# A minibinder along a strand of integrin alpha-8

The target was a sequence from integrin alpha-8 of the spider Trichonephila clavata, possibly a single domain of the protein. Integrins are cell-surface adhesion receptors.

Target sequence: MVLVRKWSSSRGFEFWLLVGAPKAQTEQPGVEQGGAVYRCSIDSPNMCQMIPFDTSGPGQINLRGKKENMDDKSHQWFGATVHSSGENGAIVACAPRYVSYSSNLKRRDPVGTCWVVRGTFQNFQEYAPCRTGKLFSKFFIP

The starting design was an 87-residue minibinder: HKKKKLSKKEKRKAEIKKLEKQIKSLKKIIKTIKKLGDDAYYHVEMRDKGGPELVKSANLNGKKAIKFLKRLKKFKKKELKKAKKKQ

The site comprised the target's strands from E14 to G20 and from A80 to S84, together with neighboring loops, including the N-terminal stretch and S85 to G89. Nothing here was measured: the structures were predicted, and every judgment of binding was inferred from them.

Each trial made one or more swaps in the best design so far, called the reference, and was compared with it. The first reference was the starting design, which had no reliable pose on the target.

## The binder's strand and its flanking loops

Trial 1 made the swap Y42Q in the binder's strand, and the design ranked about the same. The glutamine found no lasting contact with the target, so trading an aromatic ring for an amide offered no evident gain.

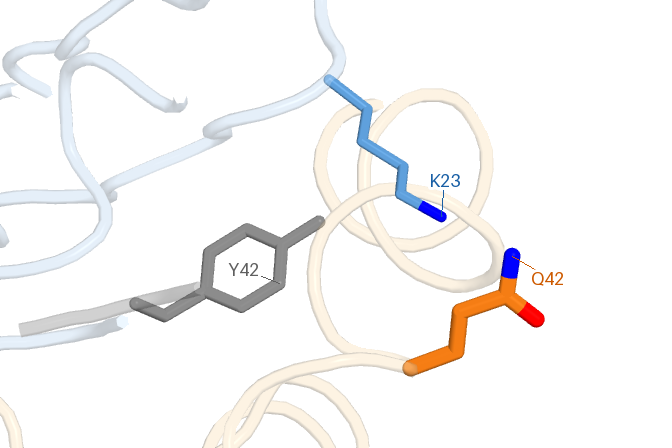
Y42Q near target K23, with the old binder laid onto the new pose, the old side chain gray, the new one orange and target residues blue. These views use one predicted model apiece and draw its polar contacts as dashes; some don't hold up in repeat predictions, and the text doesn't count them.

With M46V, further along the strand, trial 2 left the ranking essentially unchanged. Valine lay against target L3 and F13, a reasonable hydrophobic match that brought no advantage.

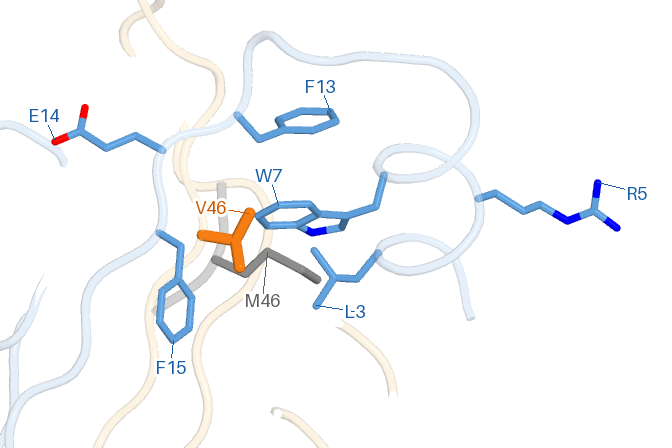
M46V with target L3, W7, F13 and F15.

Trial 3 removed that side chain with M46G, and predicted affinity stayed level. Glycine made no persistent contact. With no settled pose in the reference, there may have been little to lose.

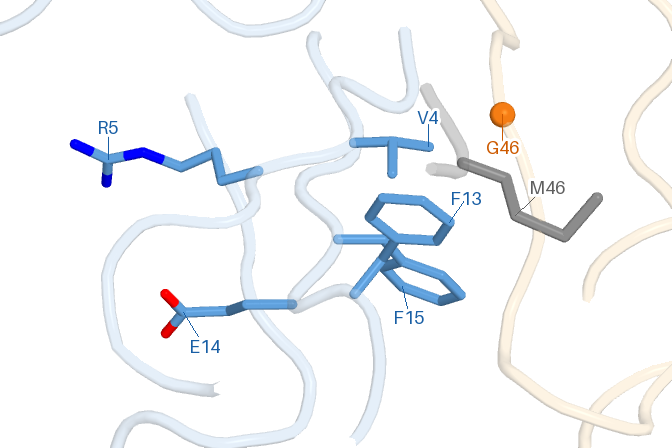
M46G with target F13, E14 and F15.

Trial 4 combined H43A in the strand with A40G and G50K in the flanking loops, and ranked alongside the reference. Binder A43 packed on target L18 and hydrogen-bonded to it backbone to backbone, as paired strands do. Neither new loop residue held on to the target.

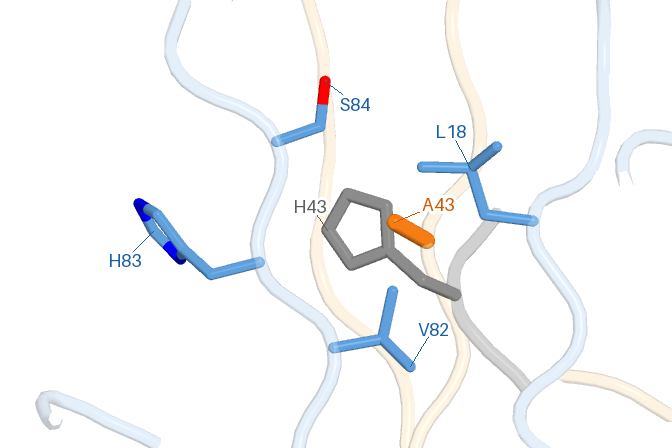
H43A with target L18, V82, H83 and S84.

In trial 5, the loop swap K49L made no appreciable difference. Replacing a charge with a hydrophobic group left the pose uncertain, and the starting design remained the reference.

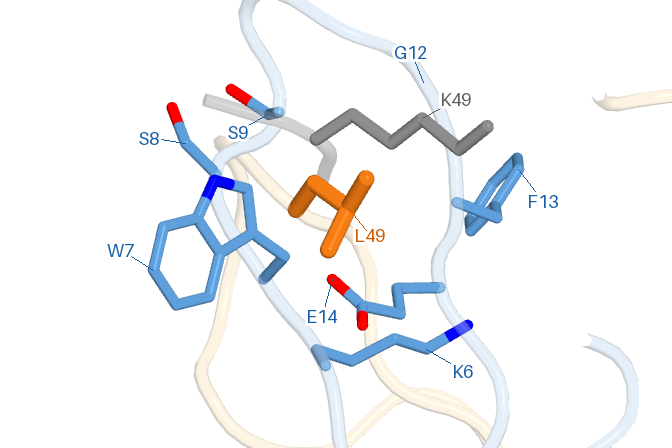
K49L with target G12, F13 and E14.

## The strand's side chains facing the target

Trial 6 introduced E45Q, and predicted affinity rose. Where no dependable pose had existed, binder Q45 paired its backbone with target W16, packed against that residue and hydrogen-bonded to target S84. Glutamine is about the size of glutamate, but is neutral and can donate hydrogen bonds as well as accept them. It was probably easier to bury beside the tryptophan. This design became the reference.

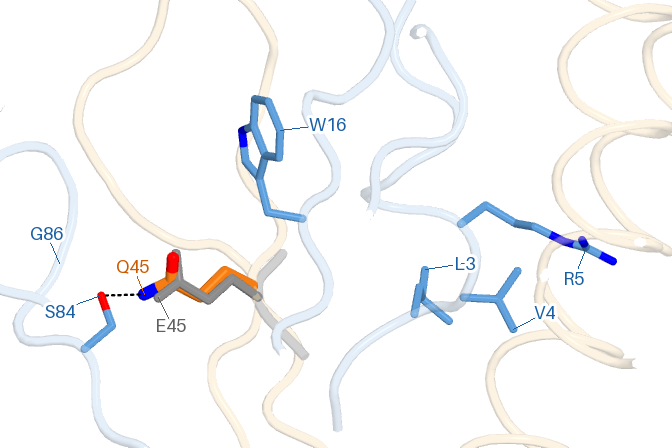
E45Q with target W16, S84 and G86.

Y41T, in trial 7, ranked better and was carried forward. The binder's tyrosine had bonded through its backbone to target G20 and rested on P22 and A80. Threonine kept the backbone bond and packed on target G20, A80 and T81. Small, beta-branched residues suit strands, and this one may have let the chains sit closer. Consistent with that, binder H43 gained contacts with target H83 and S84, and binder R47 reached target W16.

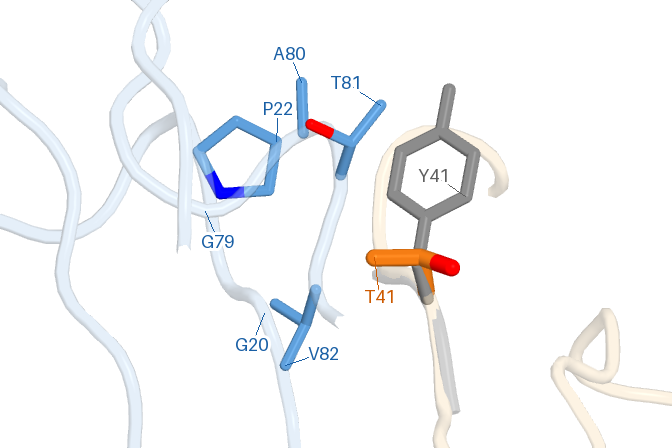
Y41T with target G20, P22, A80 and T81.

## The end of the strand and the loop beyond

Trial 8 brought together M46Q in the strand, D48N in the loop and F75I in the second helix, and predicted affinity rose. Binder Q46 packed on target F13 and F15, as methionine had. Position 48 exchanged a hydrogen bond to target S9 for a light touch on G12 and F13, while position 75 gave up packing on target W7 and F13 and only grazed S8.

These local changes did not explain the gain. Elsewhere, binder T41 and Q45 acquired hydrogen bonds to the backbones of target G79 and G89 respectively, and H43 gained one to target S84, although some packing was lost. No swap could be credited alone, and all three entered the reference.

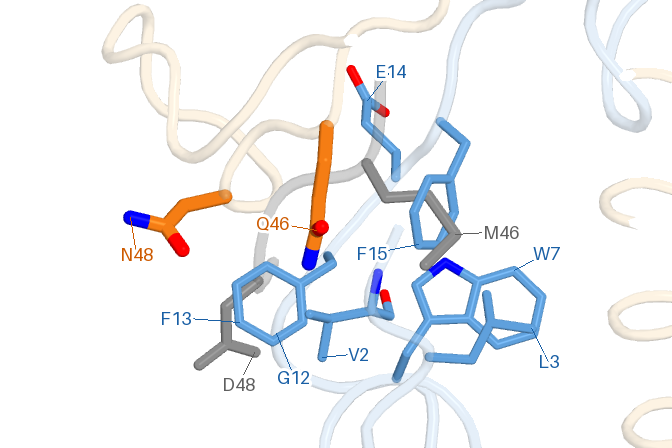
M46Q and D48N with target G12, F13, E14 and F15.

After R47A, in trial 9, predicted affinity fell sharply. Alanine preserved the backbone pairing with target E14, but could not replace arginine's hydrogen bonds to the backbones of target N88 and G89. At the strand's other end, binder D39 lost its packing on target P22 and K23 and its salt bridge to K23. The long, hydrogen-bond-donating side chain appeared to help seat the whole strand in this pose.

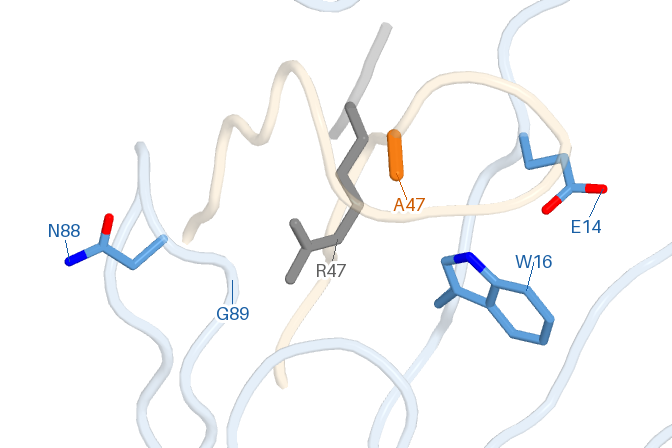
R47A with target E14, W16, N88 and G89.

Trial 10 paired Q46T with R47K and ranked far worse. Binder T46 touched target F15 but no longer F13. Lysine kept the backbone pairing with target E14 and formed a salt bridge with E87, but lacked arginine's bonds to N88 and G89. The pose shifted, and binder D39, T41 and H43 each lost packing. The new salt bridge did not make up for the rest, though this trial could not apportion the damage between the swaps.

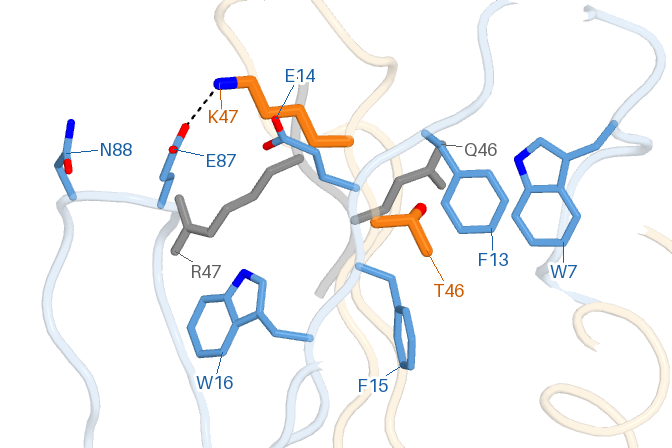
R47K and Q46T with target F13, F15, E87 and N88.

## The strand and the surrounding helices and loops

Trial 11 tested K56G in a loop and R71V in the second helix, with no clear change in rank. Neither original residue had held a steady contact. The glycine brushed target L3 and the valine packed on target V4, peripheral additions that were not carried forward.

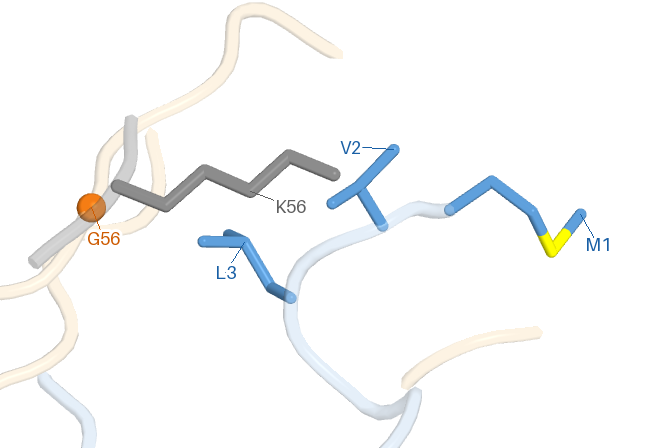
K56G with target M1, V2 and L3.

Trial 12 made Q46T alone, and predicted affinity dropped steeply. The shorter side chain again retained target F15 and lost F13. Its binder neighbors suffered too: Q45 lost its bond to the backbone of target G89, and R47 its bond to that of N88. New contacts from the helices did not compensate. In this setting, threonine seemed to disturb the strand's fit, and it could have accounted for the fall in trial 10 without the lysine.

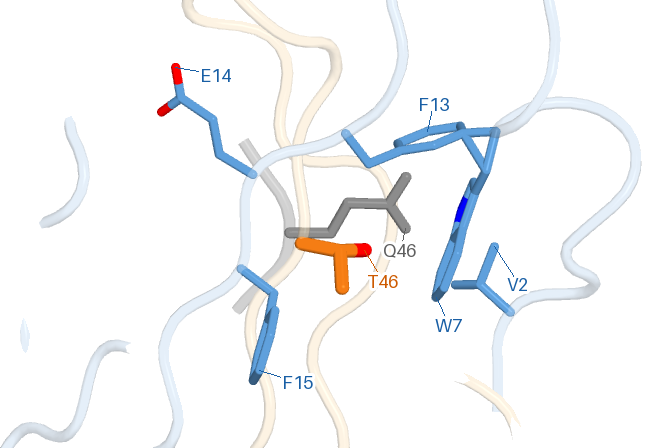
Q46T with target W7, F13 and F15.

Three loop swaps, L36Y, K49R and L54I, ranked worse in trial 13. Binder Y36 packed on target V19 and Y38, where leucine had only skimmed V19. Binder R49 kept lysine's contacts with target G12 and added others, including salt bridges to target E14 and D43. Binder I54 stayed on target G89 but lost the backbone pairing with E87.

Meanwhile binder T41 left target A80, and binder Q45 and R47 lost their bonds to target G89 and N88. The added contacts may have come at the strand's expense, but no single swap could be blamed.

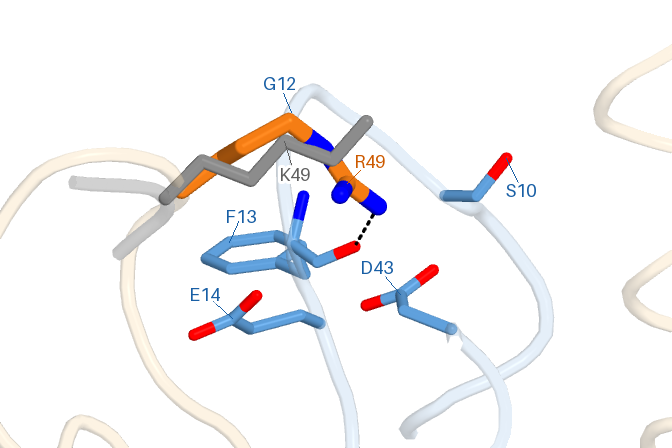
K49R with target G12, F13, E14 and D43.

K21R, in the first helix, left predicted affinity where it was in trial 14. The swap conserved the charge, and neither side chain engaged the target steadily.

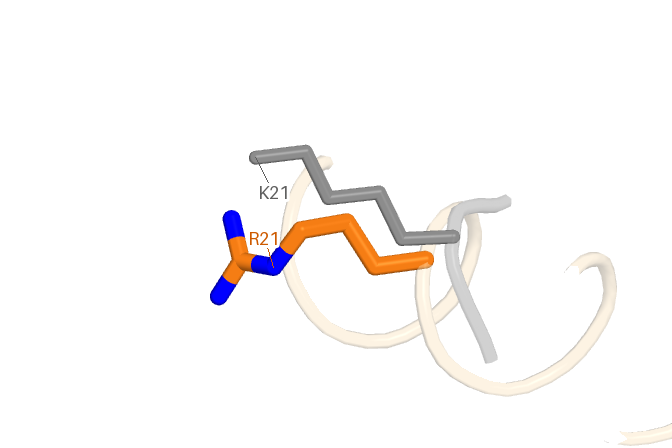
K21R, with no target residue close enough to be drawn.

Trial 15 joined H43A to Q46T, and the design ranked better. Alanine kept histidine's backbone pairing with target L18 and its packing on L18 and V82, but gave up target H83 and S84. The pose shifted. Binder T46 now packed on target F13 rather than F15, hydrogen-bonded to the backbone of E87 and paired with N88. Binder V44 took up target F15, and binder E15 formed a salt bridge with target R11. Binder R47's earlier bonds to target N88 and G89 were lost, so they were not indispensable in every pose.

Q46T alone had ranked far worse against this same reference, so its effect depended on position 43. Removing the histidine plausibly made room for an arrangement that suited threonine. H43A was never tested alone, and the gain belonged to the pair, which was carried forward.

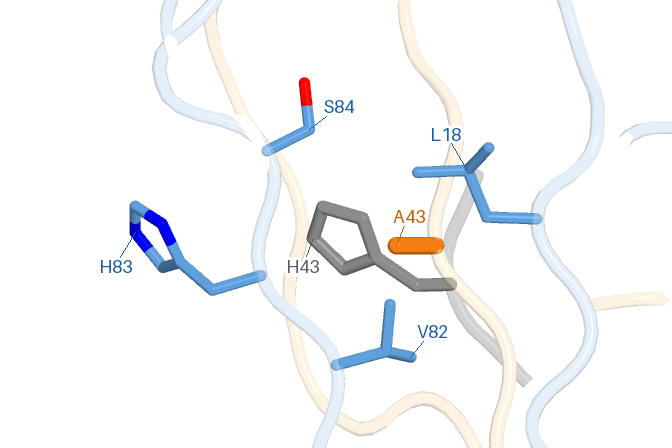
H43A with target L18, V82, H83 and S84.

In trial 16, L54F in a loop came with L72F and E79V in the second helix, and predicted affinity fell a long way. Position 54 moved from target V2 and L3 to G89. Binder F72 kept target W7 and F15 but lost F13, and valine could not reproduce glutamate's hydrogen bonds to target S9 and S10. Binder D39 and T46 also lost contacts. Either the bulkier rings or the missing polar bonds could have been responsible.

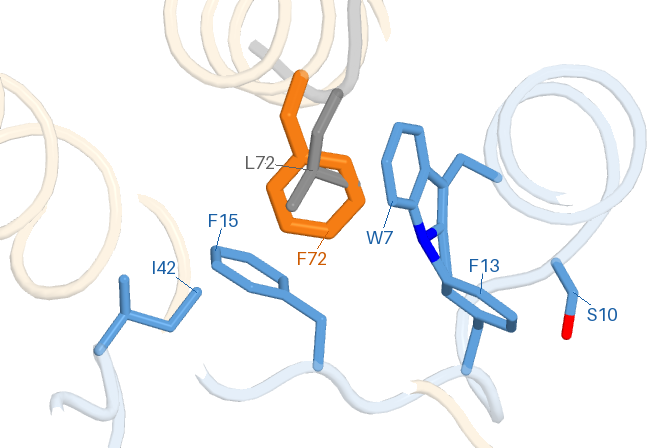
L72F with target W7, F13 and F15.

## The interface as a whole

The best design came from trial 15. It carried Y41T, H43A, E45Q, M46T, D48N and F75I relative to the start, ranked far better than the start, and had a confidently predicted interface.

Its sequence: HKKKKLSKKEKRKAEIKKLEKQIKSLKKIIKTIKKLGDDATYAVQTRNKGGPELVKSANLNGKKAIKFLKRLKKIKKKELKKAKKKQ

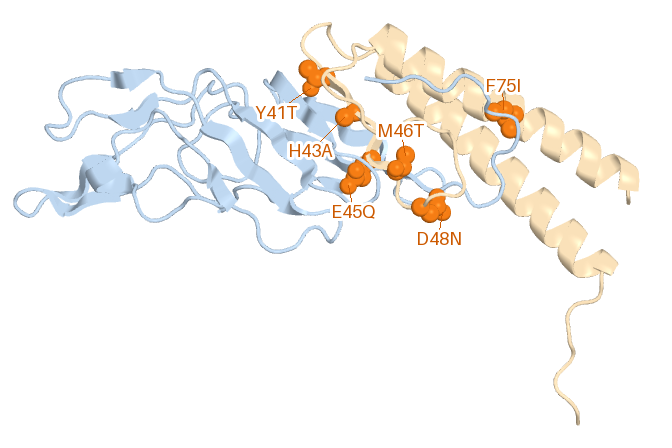
The whole final complex, with the target pale blue, the binder pale orange and side chains that differ from the start as orange spheres.

The predictions favored a binder that paired its backbone with the target's strand, setting binder positions 41, 43, 45 and 47 against target G20, L18, W16 and E14. The best-supported side chains were a compact threonine at 41, a neutral glutamine rather than glutamate at 45, and arginine rather than alanine at 47, which ended up salt-bridged to target E14. Binder positions 43 and 46 were favored as a pair, alanine with threonine.

Around that strand, the best model placed hydrophobic binder residues F68, L72 and I75 on the patch formed by target W7, F13 and F15, and binder S25, L26 and I29 along target I42 and M47. Polar groups held the margins, with binder D39 at target K23, E15 at target R11, and E79 at target S9 and S10. These contacts were not tested individually.

The predictions argued against threonine at binder position 46 while histidine remained at 43, and against enlarging the leucines at 54 and 72 while also removing the glutamate at 79. Nor did they reward extra salt bridges or peripheral packing when the strand lost its own contacts in exchange.